# Reading a zinc finger's surface with a nanobody

A tryptophan, with its broad, flat ring system, sits on a strand of our target, a CHC2 zinc finger from Nitrosomonadaceae. A tyrosine and a phenylalanine share the site. What should a nanobody place against them?

Target sequence, possibly one domain of a larger protein: MNATMRLLQDIKAYLSPRDFYRIELPTMASPRGDDWVNGGLCPFHADRHPGSYYVNLKTGAFCCFSCDANGGDIVSFLQLRDGLSFREALRKLADEWGV

Starting nanobody: QVQLVESGGGLVQPGGSLRLSCAASRSDSIIPIMGWYRQAPGKERESVASHLIGEPPTYADSVKGRFTISRDNAKNTVYLQMNSLKPEDTAVYYCTTLLDNSVSPSWGQGTQVTVSS

The predicted pose of the binder on its target:
């Protein structure tokens, strides 16, 4: 297994999507579940009202029904939000979250 | 491979009511999120209402107090009860879903709602 795939595995083992989204989505209300929840204001378009942006606190998946931004995990989230490559997103997660 | 079949649209006078239905045909999947969007001529598509299973529904400000989303999980069907309809509610209304194993929403073909004298 190469170093990139090991880093991905370590990130997914250490950093929960719930903890990640609690910090990275400041308009998300305190979630009552551990699967799909309302993610608050969408970070991918000029969103004025929560109601169309959802995140999965178990898998890290996300989807906005208004602007169609979507992805399967927190790595994909960073790639889309910050315009990062896969490797850049992994590095950012490792650096910022101490992985 | 979810099929969405909308019904219940039509022509109604201002102040009237319509009930939209959307049946989703996917018996082996959980449908955690179902919702309604609309698009009026010359305007962008906008969210109307959405419902995450186990949570309260959410609504656009323009329809709060007038529209109610609900679902029947046994029938995999979502409804939009539209009361106190206004001419500005005239649009094609689309049902949408997000399956548990998908990250892209599915859309129906839409049903026309026309509010006019």
């Amino acid at each position: 297994m190469n170093a990139t795939m090991r880093l991905l595995q370590d990130i997914k083992a250490y950093l929960s999507p719930r903890d990640f989204y609690r910090i990275e989505l400041p308009t998300m209300a305190s979630p009552r579940g551990d699967d799909w929840v309302n993610g608050g204001l969408c970070p991918f378009h000029a969103d004025r009202h929560p109601g169309s942006y959802y995140v999965n606190l178990k898998t890290g998946a996300f989807c906005c029904f208004s602007c169609d931004a979507n992805g399967g995990d927190i790595v994909s989230f960073l790639q889309l939000r910050d315009g990062l490559s896969f490797r850049e997103a992994l590095r950012k997660l490792a650096d910022e979250w101490g992985v | 491979q979810v099929q969405l079949v909308e019904s219940g649209g039509g022509l109604v006078q201002p102040g009237g009511s319509l009930r939209l239905s959307c049946a989703a045909s996917r018996s082996d999947s959980i449908i955690p999120i179902m919702g309604w969007y609309r698009q009026a001529p010359g305007k962008e598509r906008e969210s109307v209402a959405s419902h995450l299973i186990g949570e309260p529904p959410t609504y656009a400000d323009s329809v709060k107090g007038r529209f109610t989303i609900s679902r029947d999980n046994a029938k995999n069907t979502v409804y939009l009860q539209m009361n106190s309809l206004k001419p500005e509610d005239t649009a094609v209304y689309y049902c949408t879903t997000l399956l548990d194993n998908s990250v892209s929403p599915s859309w129906g073909q839409g049903t026309q709602v026309t509010v006019s004298s």

All structures and binding effects here come from computation, not measurement. Numbering runs sequentially along each chain and follows no antibody scheme.

At the start, binder residues P32, I33, L52 and L98 gather around target W36, while binder Y37, T96 and P105 lie against target F65. Each round makes one or more swaps in the incumbent, the best design so far. Residues belong to the binder unless marked as the target's.

## Round 1: L52Q/L98A/S102R

What happens with glutamine in CDR2, plus alanine and arginine in CDR3?

Prediction: L52Q/L98A/S102R is predicted to bind far worse. In the incumbent, L52 covers target W36, V37 and Y54, L98 meets target W36, C63 and F65, and S102 grazes target W36. The variant cannot be placed reliably. Lost hydrophobic packing is a plausible cause, though no swap is isolated.

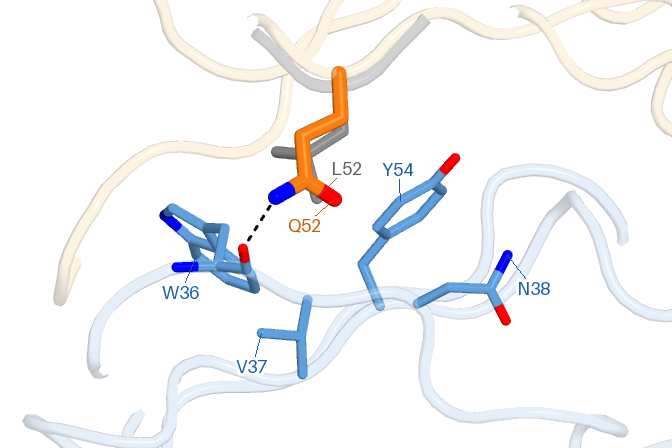
L52Q beside target W36, V37 and Y54, with the old side chain gray, the new one orange and target residues blue. These views use one predicted model apiece and draw its polar contacts as dashes; the text goes by what most predictions agree on, which may be fewer bonds.

## Round 2: I33V

Does one carbon fewer in CDR1 matter?

Prediction: I33V is predicted to be neutral and is not kept. Valine holds on to target Y54 and F65 but no longer reaches target W36. New contacts, including a hydrogen bond from the L99 backbone to that tryptophan, may compensate.

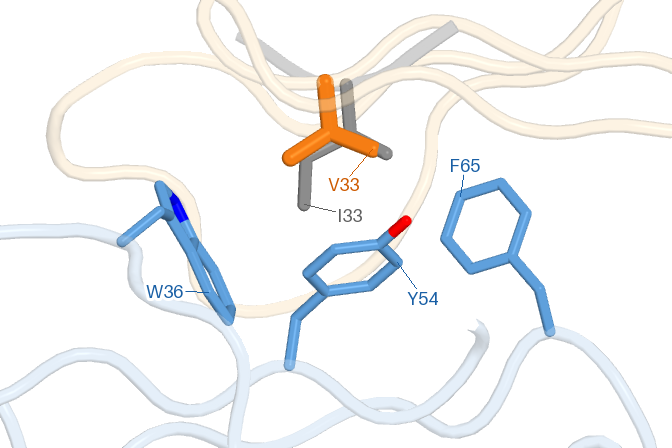
I33V with target W36, Y54 and F65.

## Round 3: S50A

What is a CDR2 hydroxyl worth?

Prediction: With S50A, predicted binding is essentially unchanged, so serine stays. Its hydrogen bonds to target Y54 and the target G51 backbone give way to faint contact. Such bonds may only repay the cost of taking a hydroxyl out of water.

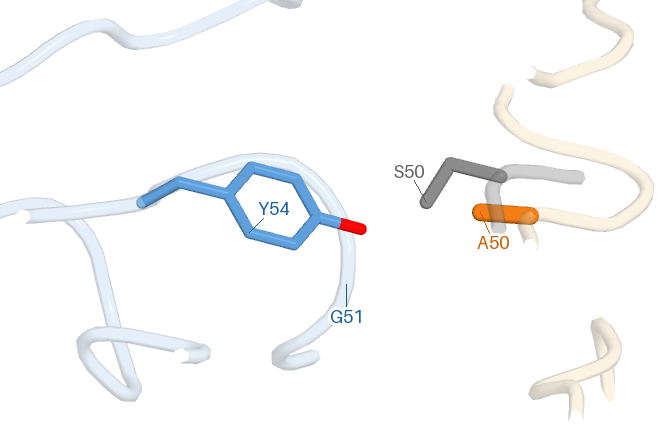
S50A with target G51 and Y54.

## Round 4: P32D/E55D/T97N

How about aspartates in CDR1 and CDR2, with asparagine in CDR3?

Prediction: P32D/E55D/T97N brings a predicted loss. Beforehand, P32 rests on target W36, E55 forms a salt bridge with target R32, and T97 brushes target F65. No dependable arrangement emerges afterward. A charge against the tryptophan or a shorter acid could be responsible.

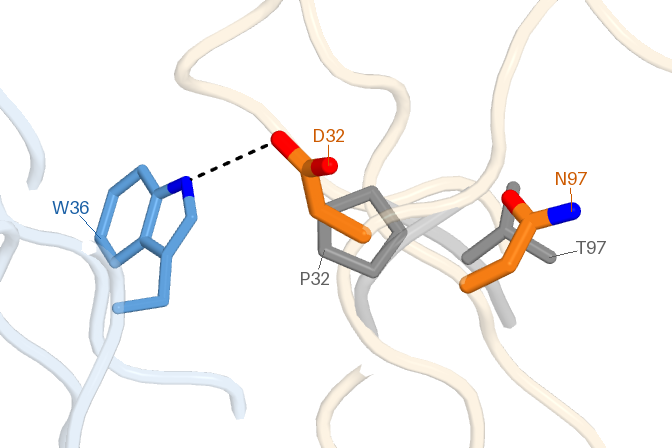
P32D/T97N with target W36.

## Round 5: L52V

Suppose the CDR2 leucine becomes a shorter valine?

Prediction: L52V is predicted to bind better and becomes the incumbent. Valine keeps the contacts with target W36, V37 and Y54. Nearby, E55 gains hydrogen bonds to the backbone of target R32 and G33, although framework R45 loses its salt bridge to target D68. A compact hydrophobic residue may let CDR2 settle closer.

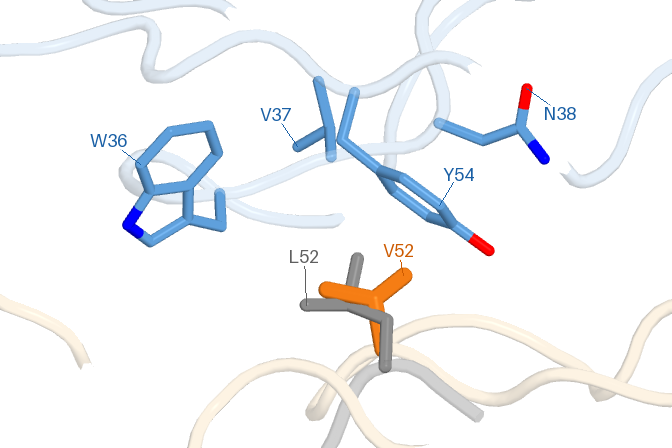
L52V with target W36, V37 and Y54.

## Round 6: I53T

And if its CDR2 neighbor turns polar?

Prediction: The predicted effect of I53T is negligible, and the incumbent stands. Isoleucine only skims target W36 and threonine makes no lasting contact, so little seems to be at stake.

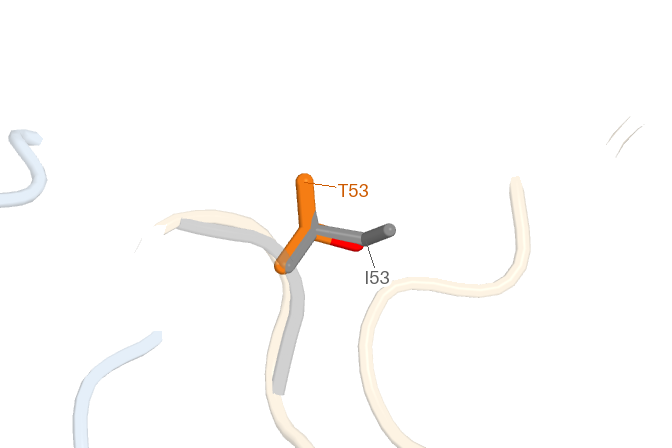
I53T, with no target residue near enough to draw.

## Round 7: P32A/L99P/V103I

What if CDR1 gives up a proline while CDR3 takes a proline and an isoleucine?

Prediction: P32A/L99P/V103I yields a predicted gain, and all three swaps carry forward. Where V103 met target N70, I103 spans target W36, N70 and G71. A32 keeps proline's contact with target W36, and position 99 has no steady partner before or after. Isoleucine's reach may help, as may a stiffer CDR3, but their shares cannot be separated.

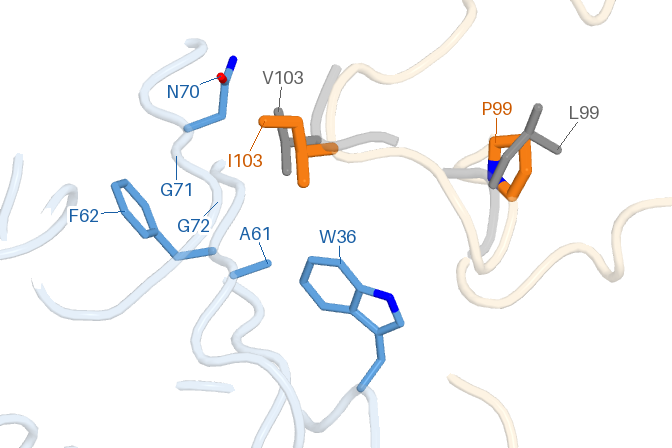
L99P/V103I with target W36, N70 and G71.

## Round 8: S50Q

How does a longer polar side chain fare in CDR2?

Prediction: S50Q leaves predicted binding about the same and is set aside. Glutamine hydrogen-bonds to target Y54 but drops serine's bond to target G51. As with alanine, the position appears tolerant.

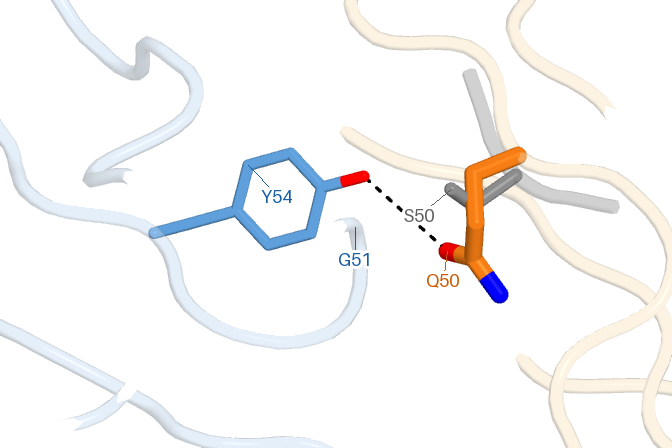
S50Q with target G51 and Y54.

## Round 9: D100S/S102G/I103V

What comes of trimming three CDR3 side chains?

Prediction: D100S/S102G/I103V is predicted to be neutral, leaving the incumbent in place. Position 100 goes from grazing target W36 to bonding with it through the backbone, position 102 stays marginal, and V103 lets go of target W36 and N70. These changes may offset one another.

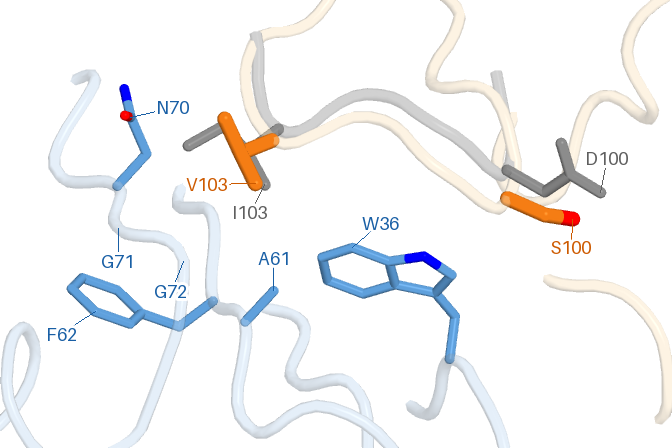
D100S/I103V with target W36, N70 and G71.

## Round 10: D100W

What does a bulky aromatic do in place of the CDR3 aspartate?

Prediction: For D100W, predicted binding is effectively unchanged, and aspartate remains. Tryptophan leans on target D35, and a backbone hydrogen bond replaces the light contact with target W36. Added contacts need not add up to a predicted gain.

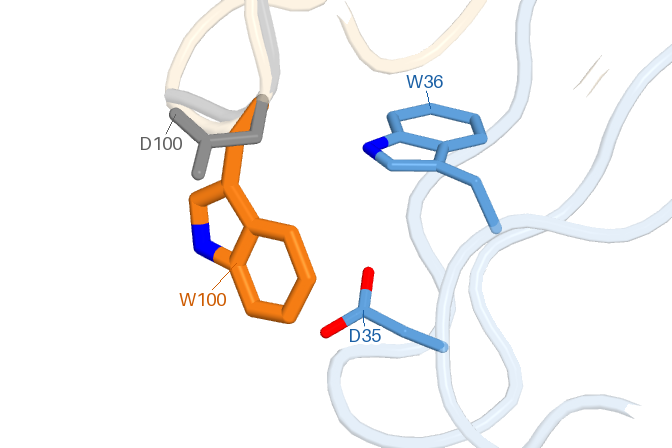
D100W with target D35 and W36.

## Round 11: S104K

What about a positive charge in CDR3?

Prediction: With S104K, predicted binding is improved, giving a new incumbent. Serine has no stable contact and lysine merely brushes target N70, so contacts do not explain the result. Longer-range attraction to target D68 is one possibility.

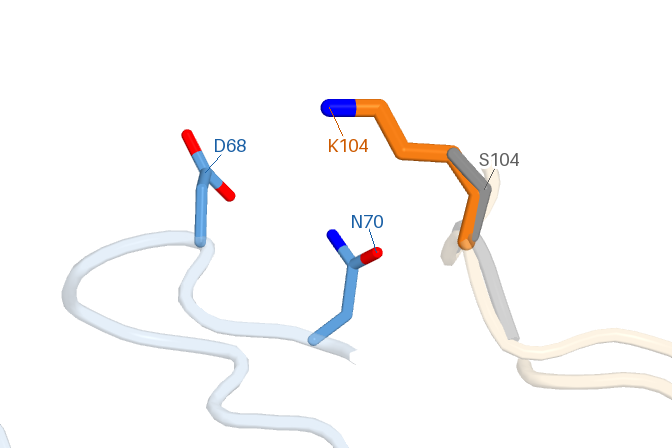
S104K with target D68 and N70.

## Round 12: E55H

How does histidine compare with the CDR2 glutamate?

Prediction: E55H is predicted to be deleterious. In this incumbent, E55 rests against target V37, whereas histidine lies on target R32. S50 also loses its bond to target G51, and I103 its contact with target W36. Removing a negative charge near the arginine may be the cost.

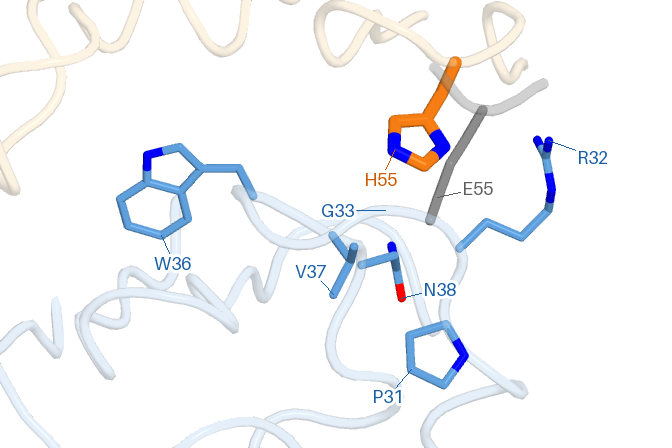
E55H with target R32 and V37.

## Round 13: E55H/D100W/S102G

What if that histidine comes with tryptophan and glycine in CDR3?

Prediction: E55H/D100W/S102G produces a large predicted loss. Position 55 trades its packing against target V37 for glancing contacts, and S50 and I103 suffer the same losses as before. W100 adds packing and a hydrogen bond with target D35, while position 102 stays peripheral. The contacts leave unclear why the drop exceeds that of E55H alone.

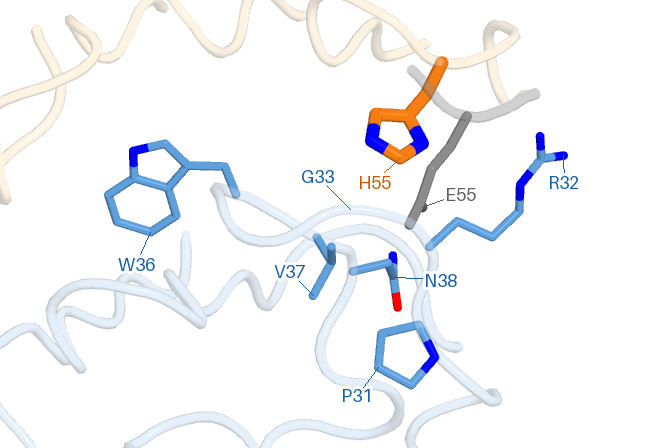
E55H with target R32, W36 and V37.

## Round 14: I33F

How does an aromatic ring fare in CDR1?

Prediction: The predicted effect of I33F is strongly negative. Isoleucine nestles among target W36, Y54 and F65, while the phenylalanine variant finds no convincing placement. Since valine was tolerated, the ring is probably too bulky for this space.

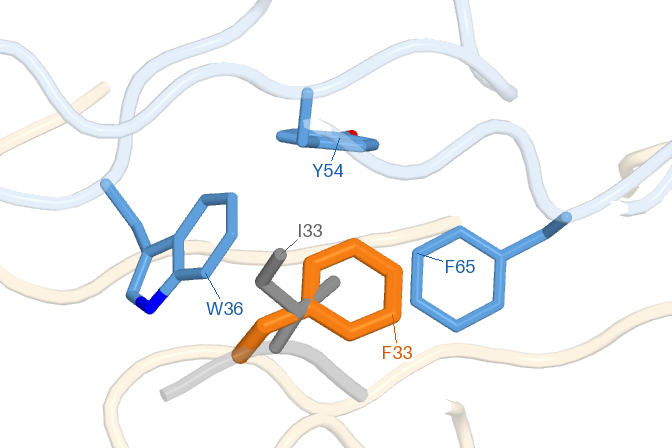
I33F with target W36, Y54 and F65.

## Round 15: E55M

Suppose the CDR2 glutamate becomes flexible, uncharged methionine?

Prediction: Predicted binding is reduced by E55M. Methionine gives up target V37 and only skims target R32 and G33, and the S50 and I103 losses recur. Similar length is apparently not enough.

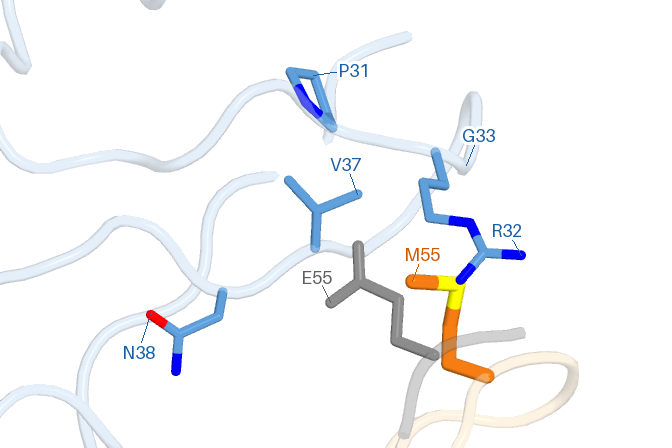
E55M with target R32, G33 and V37.

## Round 16: E55Y

And tyrosine at the same position?

Prediction: E55Y is predicted to bind worse. It keeps the contact with target V37 and hydrogen-bonds to the target G33 backbone, yet S50 and I103 lose the same contacts again. Histidine, methionine and tyrosine all lack glutamate's negative charge, suggesting that it matters even without a steady salt bridge.

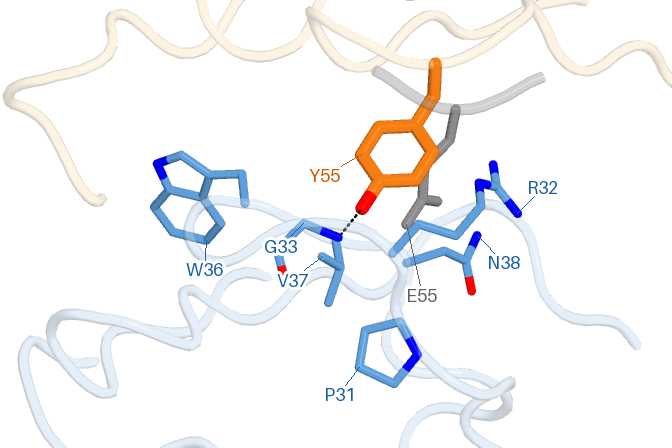
E55Y with target R32, G33 and V37.

## Round 17: A32S/L98Y/I103S

What follows from adding hydroxyls across CDR1 and CDR3?

Prediction: A32S/L98Y/I103S is predicted to be highly deleterious. Both serines give up packing against target W36. Y98 keeps leucine's partners and adds target C63 and N70, but the binder shifts and P105 leaves target C63 and F65. Lost nonpolar surface and tyrosine's bulk may both contribute.

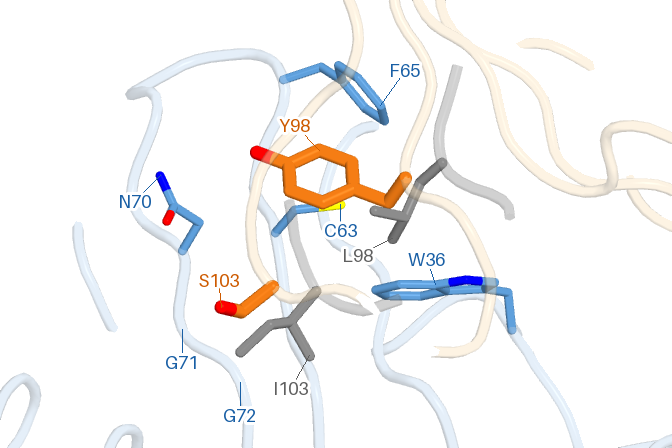
L98Y/I103S with target W36, C63, F65 and N70, the old binder overlaid on the new pose.

## Round 18: L98S

What does serine alone do at this CDR3 leucine?

Prediction: L98S sharply reduces predicted binding. Leucine bridges target W36 and F65, and with serine no trustworthy complex emerges. This single swap suggests that the hydrophobic bridge matters, consistent with the combinations containing L98A and L98Y.

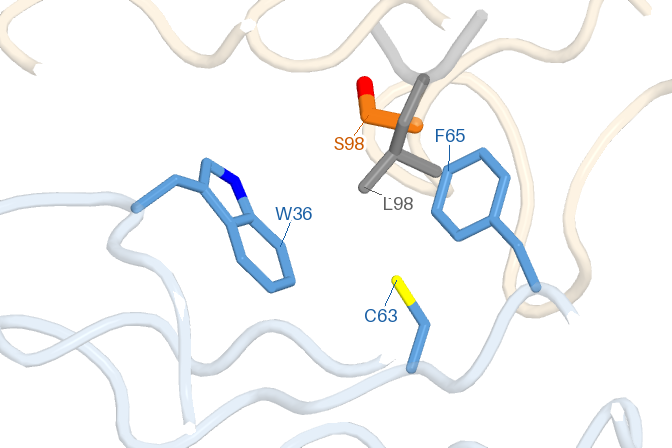
L98S with target W36, C63 and F65.

## What this target wants

The best design overall carries P32A/L52V/L99P/V103I/S104K. It is predicted to bind far better than the start, with moderate confidence in the modelled interface.

Final nanobody: QVQLVESGGGLVQPGGSLRLSCAASRSDSIIAIMGWYRQAPGKERESVASHVIGEPPTYADSVKGRFTISRDNAKNTVYLQMNSLKPEDTAVYYCTTLPDNSIKPSWGQGTQVTVSS

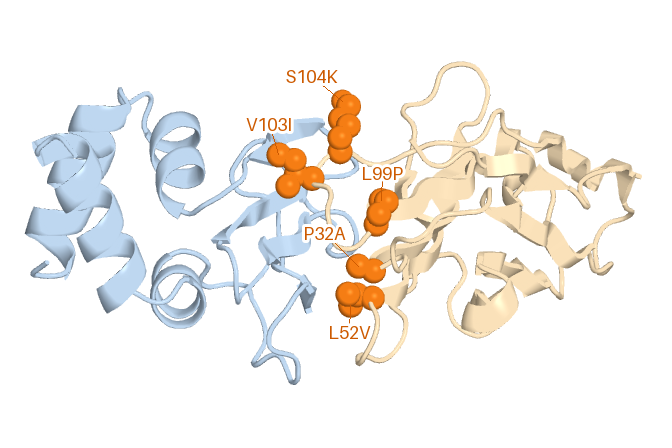
The final complex, with the target pale blue, the binder pale orange and side chains that differ from the start as orange spheres.

The predictions favor modest aliphatic side chains against target W36, Y54 and F65: isoleucine or valine at binder position 33, valine at 52 and leucine at 98. They also favor glutamate at 55, lysine at 104, and A32, P99 and I103 as a group. Y37, T96, P105 and W107 complete the cover of target F65 but are untested, while positions 50, 53 and 100 tolerate the single swaps tried.

The predictions argue against a bulky ring at 33, a small polar residue at 98 and an uncharged replacement at 55. On this surface, they appear to reward fit and well-placed charge more than extra hydrogen bonds.